# Side-chain changes in an antibody Fv against ribosomal protein bS6

The site on small ribosomal subunit protein bS6 from Bacillota is largely β-sheet, with aromatic and aliphatic side chains lying among charged ones. A binder must cover the nonpolar surface without stripping water from charges that it cannot pair. All structures and binding outcomes described here are computed rather than measured.

Target: MGAKKASRRPKLGGANMKKYEIMYILNATLEETARKEEVSKLQSILEKNGAKVTDTKEWGVKDLAYPIKKQSKGYYVVLKVSAEAASLKEFDRLAKLDTNVIRHLITVDQD

Starting Fv: VH: QVQLQESGPGLVKPSQTLSLTCSFSGFSLSTYLVGVGWIRQPSGKGLEWLAHIDWDDNKRYNPSLKSRLTISKDTSKNQVSLKITSVTAADTAVYFCARGTSKGIPGESWGQGTLVTVSS VL: DIQMTQSTSSLSASVGDRVTITCRASQSVDFALNWYQQKPGKAVKLLIRWTSALQSGVPSRFSGSGSGTDYTLTISSLQQEDFATYFCQQYDSLPPTFGQGTKLEIK

The predicted pose of the binder on its target:
Amino acid sequence: MGAKKASRRPKLGGANMKKYEIMYILNATLEETARKEEVSKLQSILEKNGAKVTDTKEWGVKDLAYPIKKQSKGYYVVLKVSAEAASLKEFDRLAKLDTNVIRHLITVDQD
Amino acid sequence: QVQLQESGPGLVKPSQTLSLTCSFSGFSLSTYLVGVGWIRQPSGKGLEWLAHIDWDDNKRYNPSLKSRLTISKDTSKNQVSLKITSVTAADTAVYFCARGTSKGIPGESWGQGTLVTVSS
Amino acid sequence: DIQMTQSTSSLSASVGDRVTITCRASQSVDFALNWYQQKPGKAVKLLIRWTSALQSGVPSRFSGSGSGTDYTLTISSLQQEDFATYFCQQYDSLPPTFGQGTKLEIK
């Protein structure tokens, strides 16, 4: 009696989508081209994992509350996203490993 | 629509345990990063954060009160509870619950508060 | 703990006035500062998150700014419904802590 192969069901995005806000801070010493590539990379991580980025605001270079990695300034980006928890967990994991990301915070969208 | 409502005993005698319940609707504690916290306000004084519990059952307490506080949740009933042991007159306050994010950030939605008086 | 100080406990103003309420943190916070409005008998209302981001449904006459240890809430043209107590609150570090409040009263 051979085992039947289970049919693969396609994943359906959107069913458990919730609204979140992500702030991240990039190394302020990145050149403009490298910074744009980094912003695009971080957005791609979200979209590749089924999230929808619904708004992006680049707040620009600002003073840090504390020196981080001997930096007193950072480049701030705020995203509004519609995502499942799995997409956000993967973003969180990869952002922690990204040496260009000084800090990030994911919160439930209060808006 | 997110709504929270506190319930409590109104009057508690010194040395007893104060028990509070937050009942909420319009969200679930099973949602990633969601949490519910407790904040109190003595008459004519500022707000003091007490405790927070999140979707992953992580509990956070104000260090100055930690030995007297216990927070718990019942996700299926949309309820969060707080107990404060060994109460004194200093625990007389309006008690609020609020939806926040993980790590105890008070959030965008608060209950209207419930007054608790500690008196003989 | 990070202490939040609102040096003015009470402030009198008239409808139409521009009002500024200040808040100082005992150490720098990193945008992690909210402003709340409290009226007797009503739920506390979030006005401003992230130092300057206006919460949905809050009138545009409210604005927030600041950096380092010094933060402000501004009401550009005071309305009758704005008489209330205003609190700042940091969430950069646990425990989250609040300023003592500034009560805005009718002159």

Binder residues are marked HC (heavy chain) or LC (light chain), and unmarked residues belong to the target. Numbering is sequential along each chain. Each mutant is made from and compared with the running best, initially the starting Fv.

## LC Arg49→Lys

Framework residue LC Arg49 forms a salt bridge with the target's Glu21, close to the like charge of Lys80. With lysine, predicted affinity holds level, and arginine stays. The pose shifts but the bridge survives, suggesting that either cation serves.

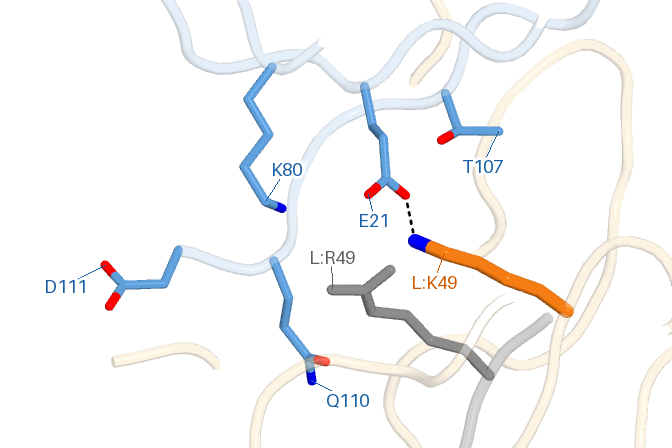
LC Arg49→Lys near Glu21 and Lys80, with the old side chain gray, the new one orange and target residues blue. Throughout, dashed lines are the polar contacts of just the one model drawn; the text goes by what most predictions agree on, which may be fewer bonds.

## LC Arg49→Tyr and LC Thr51→Ala

LC Arg49 pairs with Glu21, while LC Thr51 in CDR-L2 has no steady target contact. Together the changes are predicted to destabilize the complex. No reliable pose emerges; loss of the salt bridge is a plausible cause, though neither change is isolated.

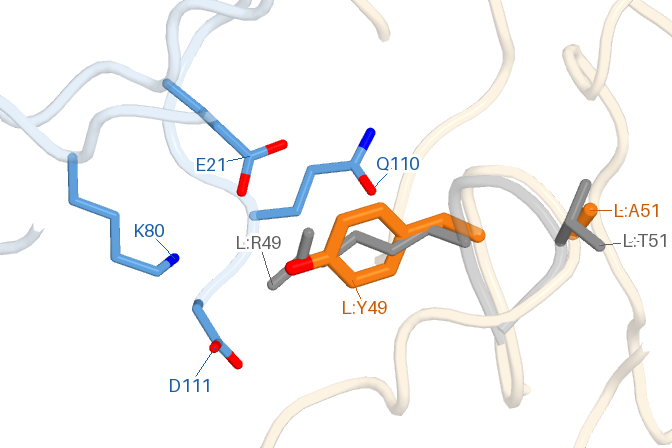
LC Arg49→Tyr and LC Thr51→Ala, laid onto the earlier pose, with Glu21 and Lys80.

## LC Ser28→Asp and LC Leu54→Phe

LC Ser28 in CDR-L1 rests against Ala65, and LC Leu54 in CDR-L2 makes no lasting contact. The pair is predicted to be harmless but is not carried forward. The aspartate only grazes Ala65 and Tyr66, and the phenylalanine finds no partner.

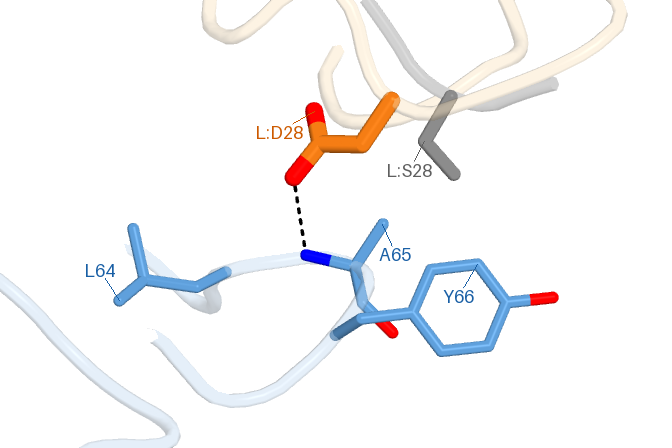
LC Ser28→Asp beside Leu64, Ala65 and Tyr66.

## LC Arg49→Thr

Threonine replaces the arginine that pairs with Glu21. Predicted affinity falls. The pose is uncertain, but a short, neutral side chain presumably cannot replace the ion pair.

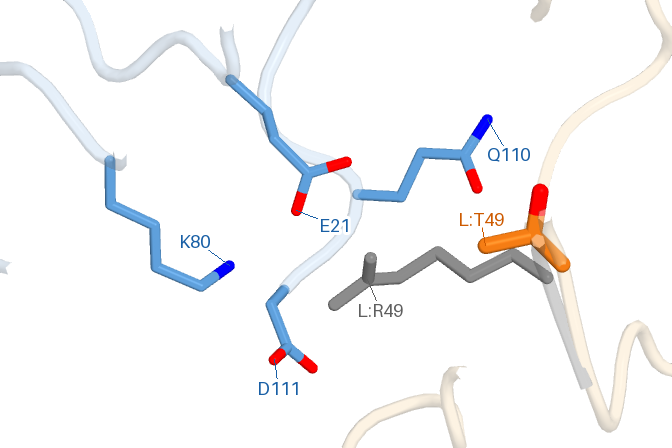
LC Arg49→Thr, laid onto the earlier pose, near Glu21 and Lys80.

## LC Gln55→Tyr

LC Gln55 in CDR-L2 brushes Gln110. With tyrosine the modelled interface is about as good, and glutamine stays. The ring makes no steady contact, and the pose shifts. Gains, including a hydrogen bond from LC Arg49 to Thr107, may offset losses, including the one between HC Tyr32 and Tyr20.

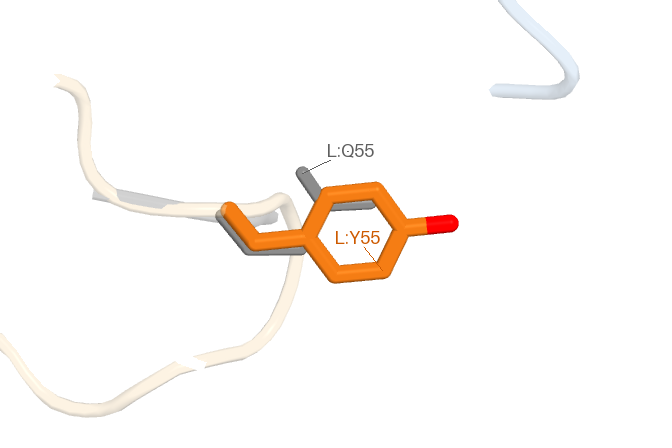
LC Gln55→Tyr, with the old binder laid onto the new pose.

## LC Arg49→Gly

Glycine takes the place of Glu21's salt-bridge partner. The modelled interface deteriorates, leaving no dependable pose. As with threonine, the missing positive charge is the likely reason.

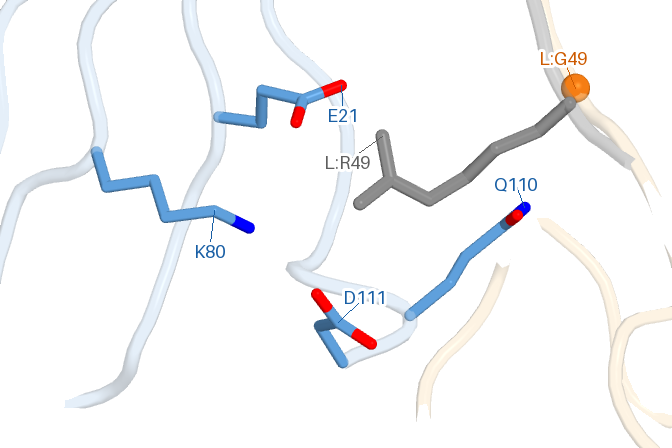
LC Arg49→Gly, laid onto the earlier pose, near Glu21 and Lys80.

## LC Arg49→Tyr and LC Gln55→Ala

LC Arg49 bridges to Glu21, and LC Gln55 lies just within reach of Gln110. Predicted affinity falls sharply, and the Fv cannot be placed reliably. The loss exceeds that of the earlier mutant with LC Tyr49, hinting that the glutamine's replacement adds a cost here.

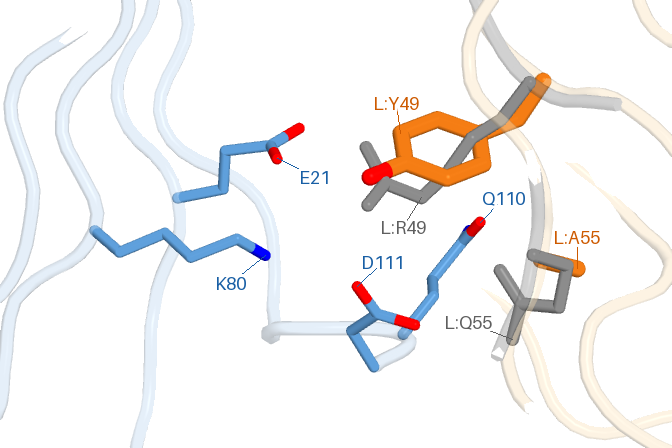
LC Arg49→Tyr and LC Gln55→Ala, laid onto the earlier pose, near Glu21 and Gln110.

## LC Phe31→Tyr

LC Phe31 in CDR-L1 lies against Trp59, Lys62 and Tyr76. Adding a hydroxyl is predicted to be harmless, and the running best is unchanged. Tyrosine contacts only Tyr76, so an aromatic ring against that residue may suffice.

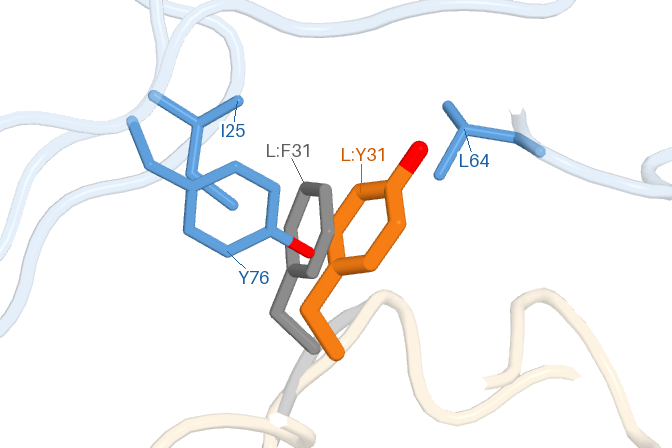
LC Phe31→Tyr near Ile25, Leu64 and Tyr76, with the old binder laid onto the new pose.

## HC Thr31→Phe

HC Thr31 in CDR-H1 sits against Lys18. Phenylalanine is predicted to be harmful. Its contacts are uncertain, but the ring may be too bulky for this spot.

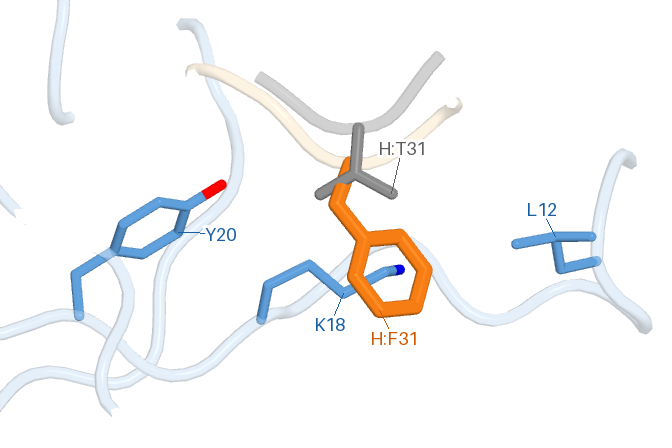
HC Thr31→Phe beside Leu12, Lys18 and Tyr20.

## LC Ser52→Ile

LC Ser52 in CDR-L2 has no consistent contact with the target. Isoleucine is predicted to stabilize the complex, and this mutant becomes the running best. The new side chain reaches Trp59, Lys62 and Tyr76, and LC Ala53 also meets Trp59, although HC Glu108 loosens from Gln110. The gain probably comes from burying nonpolar surface against the two rings and the lysine's methylene groups.

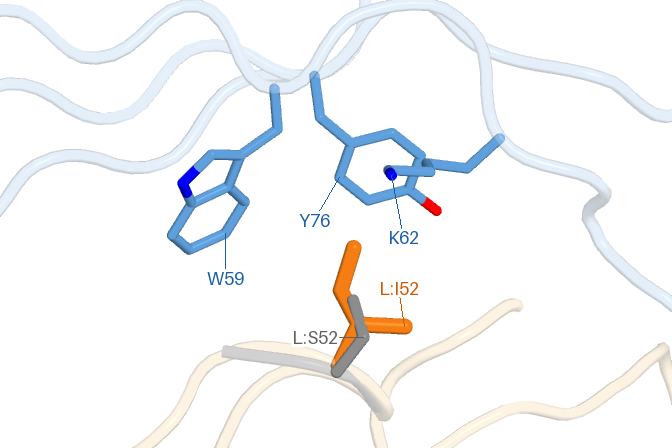
LC Ser52→Ile near Trp59, Lys62 and Tyr76, with the old binder laid onto the new pose.

## HC Tyr32→Phe

HC Tyr32 in CDR-H1 hydrogen-bonds through its backbone to Tyr20 and leans on the helix residues Ala85, Leu88 and Lys89. Without the hydroxyl, predicted affinity falls. Phenylalanine keeps all these contacts, so they do not explain the loss.

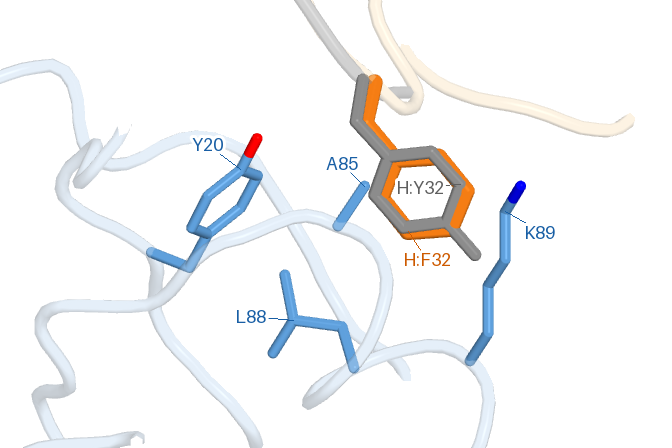
HC Tyr32→Phe among Tyr20, Ala85, Leu88 and Lys89.

## LC Ile52→Asp

LC Ile52 covers Trp59, Lys62 and Tyr76. With aspartate the modelled interface deteriorates severely, and no trustworthy pose remains. Desolvating a carboxylate against aromatic rings probably costs more than Lys62 could repay.

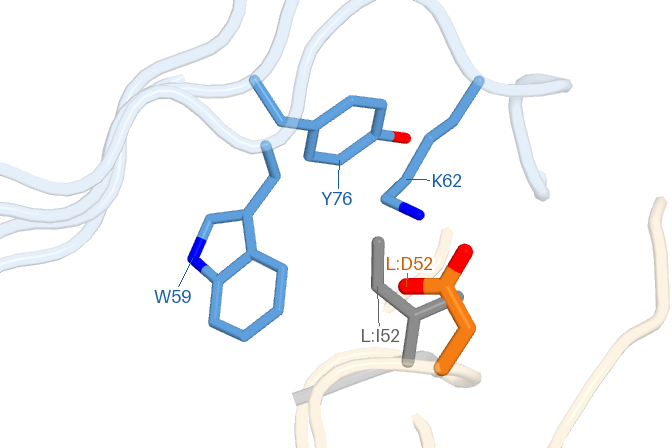
LC Ile52→Asp beside Trp59, Lys62 and Tyr76.

## HC Tyr32→Phe and LC Phe31→Lys

HC Tyr32 engages Tyr20 and the helix, while LC Phe31 now rests on Tyr76. The combination is predicted to be very harmful and yields no reliable pose. The HC change alone costs less, which suggests that lysine is a poor substitute for the LC ring.

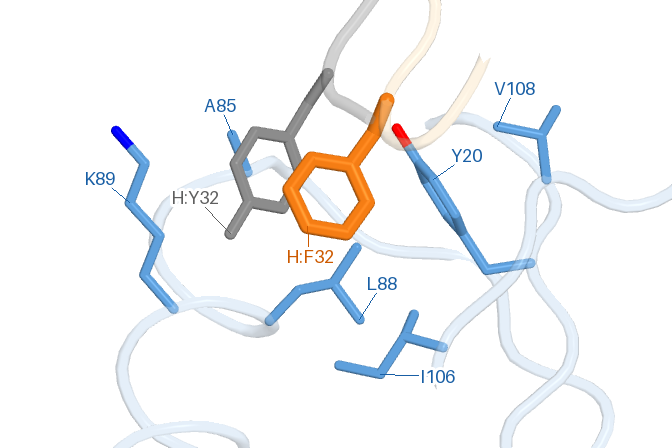
HC Tyr32→Phe, laid onto the earlier pose, near Tyr20, Ala85, Leu88 and Lys89.

## LC Ala32→Arg and LC Ile52→Thr

LC Ala32 in CDR-L1 grazes Arg103, and LC Ile52 contacts Trp59, Lys62 and Tyr76. Predicted affinity falls steeply, and the pose is unresolved. Repulsion from Arg103, reduced nonpolar contact or both could be responsible.

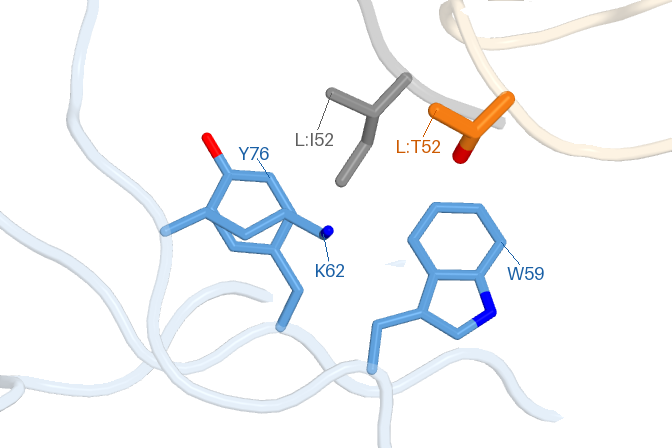
LC Ile52→Thr beside Trp59, Lys62 and Tyr76.

## HC Thr101→Val and HC Glu108→Asp

In CDR-H3, HC Thr101 lies against Thr107, and HC Glu108 skims Val108 and Gln110. The modelled interface improves, and both changes enter the running best. The valine contacts Thr107 and Val108 and forms a backbone-to-backbone hydrogen bond with the latter, while the aspartate only brushes Gln110. HC Ser102 gains a hydrogen bond to the Ile106 backbone, and HC Tyr32 settles against Tyr20. A closer fit of loop to strand may explain the gain, which cannot be assigned to either change alone.

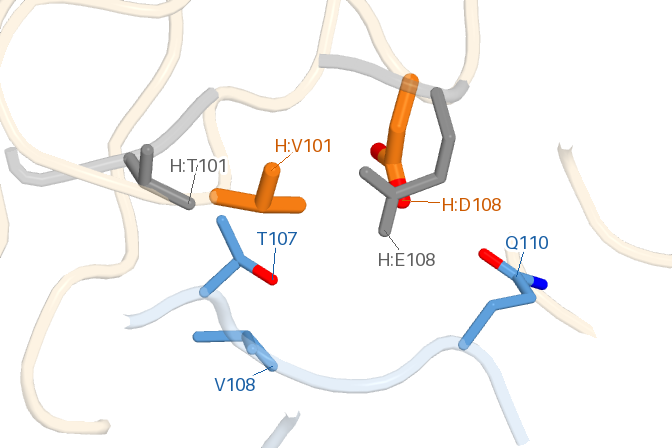
HC Thr101→Val and HC Glu108→Asp beside Thr107, Val108 and Gln110.

## HC Thr31→Val and LC Asp30→Leu

HC Thr31 touches Lys18, and LC Asp30 in CDR-L1 holds Arg103 by a salt bridge and a backbone hydrogen bond. Predicted affinity rises, and both changes are carried forward. The valine keeps the Lys18 contact, while the leucine meets Leu64 and hydrogen-bonds through its backbone to Tyr76. CDR-H3 gains contacts with Gln110, whereas LC Phe31 leaves Leu64 and LC Trp50 leaves Ile25 and Arg103. The new packing may outweigh the lost ion pair, but each change's share is unknown.

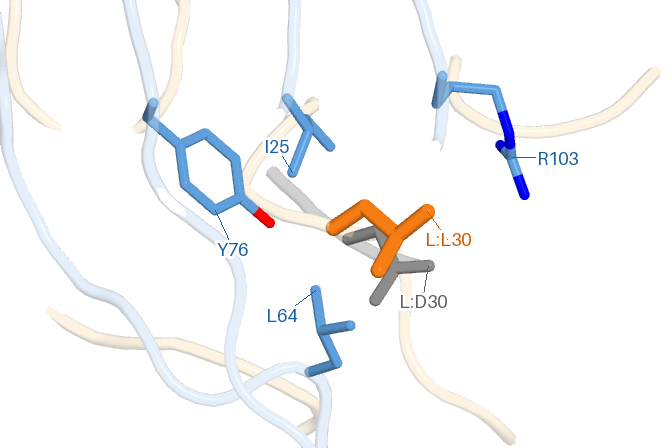
LC Asp30→Leu near Leu64, Tyr76 and Arg103, with the old binder laid onto the new pose.

## LC Asp92→Thr

LC Asp92 in CDR-L3 forms a salt bridge with Arg103. Threonine leaves predicted affinity about the same and is not adopted. It hydrogen-bonds to Arg103 through both backbone and side chain, which apparently compensates for the charge.

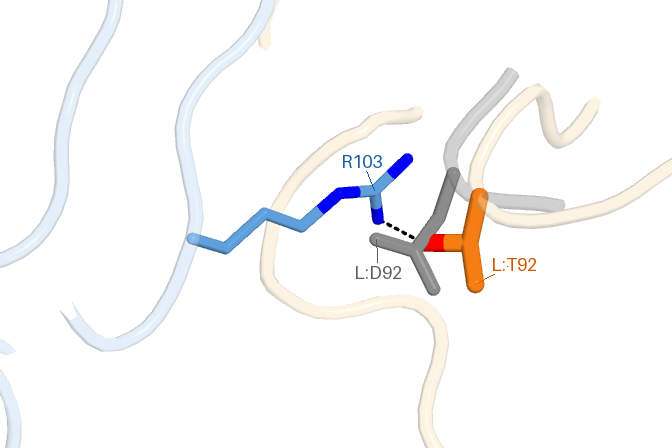
LC Asp92→Thr beside Arg103.

## LC Phe31→His

LC Phe31 contacts Trp59, Lys62 and Tyr76 in the running best. Histidine is predicted to destabilize the complex greatly. It touches Ile25 and hydrogen-bonds to Tyr76 but leaves Trp59 and Lys62, and the HC loses hydrogen bonds to Tyr20 and Gln110. The smaller, more polar ring probably seats the whole Fv less well.

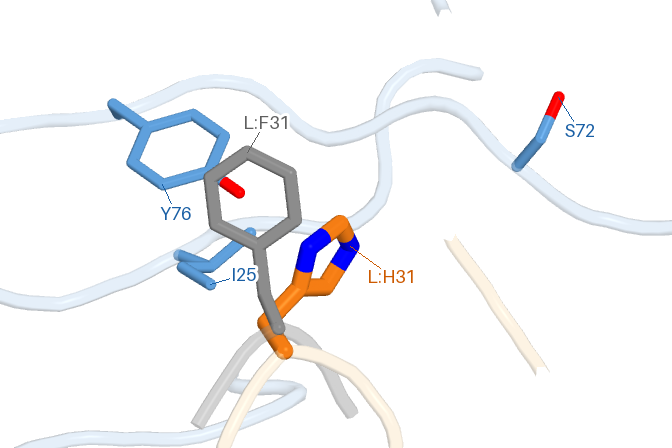
LC Phe31→His near Ile25, Ser72 and Tyr76, with the old binder laid onto the new pose.

## The overall best design

The top-ranked Fv carries HC Thr31→Val, HC Thr101→Val, HC Glu108→Asp, LC Asp30→Leu and LC Ser52→Ile. Its interface is modelled with confidence, and its predicted affinity is far above that of the start.

Final Fv: VH: QVQLQESGPGLVKPSQTLSLTCSFSGFSLSVYLVGVGWIRQPSGKGLEWLAHIDWDDNKRYNPSLKSRLTISKDTSKNQVSLKITSVTAADTAVYFCARGVSKGIPGDSWGQGTLVTVSS VL: DIQMTQSTSSLSASVGDRVTITCRASQSVLFALNWYQQKPGKAVKLLIRWTIALQSGVPSRFSGSGSGTDYTLTISSLQQEDFATYFCQQYDSLPPTFGQGTKLEIK

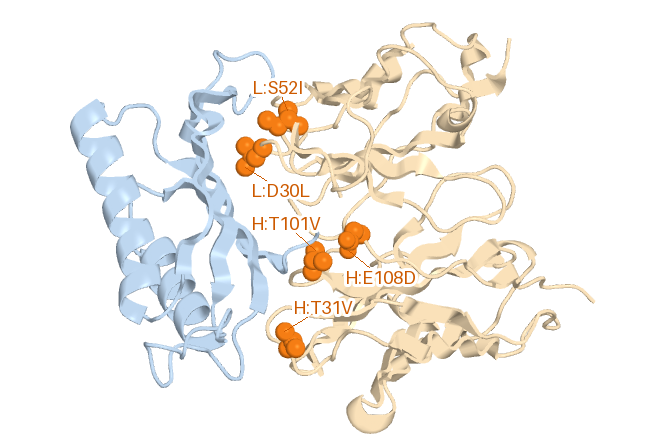
The final complex, with the target pale blue, the binder pale orange and side chains that differ from the start as orange spheres.

## What bS6 asks of a binder

The predictions favor hydrophobic cover for Trp59, Lys62 and Tyr76: isoleucine at LC 52 and a six-membered aromatic ring at LC 31. They also favor arginine or lysine at LC 49, opposite Glu21, and tyrosine at HC 32, against the helix. Arg103 appears not to need a salt bridge, since a neutral hydrogen-bonding partner at LC 92 does about as well.

Valine at HC 101, along Thr107 and Val108, is favored together with aspartate at HC 108, as is leucine at LC 30 together with valine at HC 31. HC Leu33 and LC Trp50 also cover the sheet, but no mutant tests them.

The predictions disfavor a neutral residue at LC 49, aspartate at LC 52, histidine and probably lysine at LC 31, and phenylalanine at HC 31 or HC 32.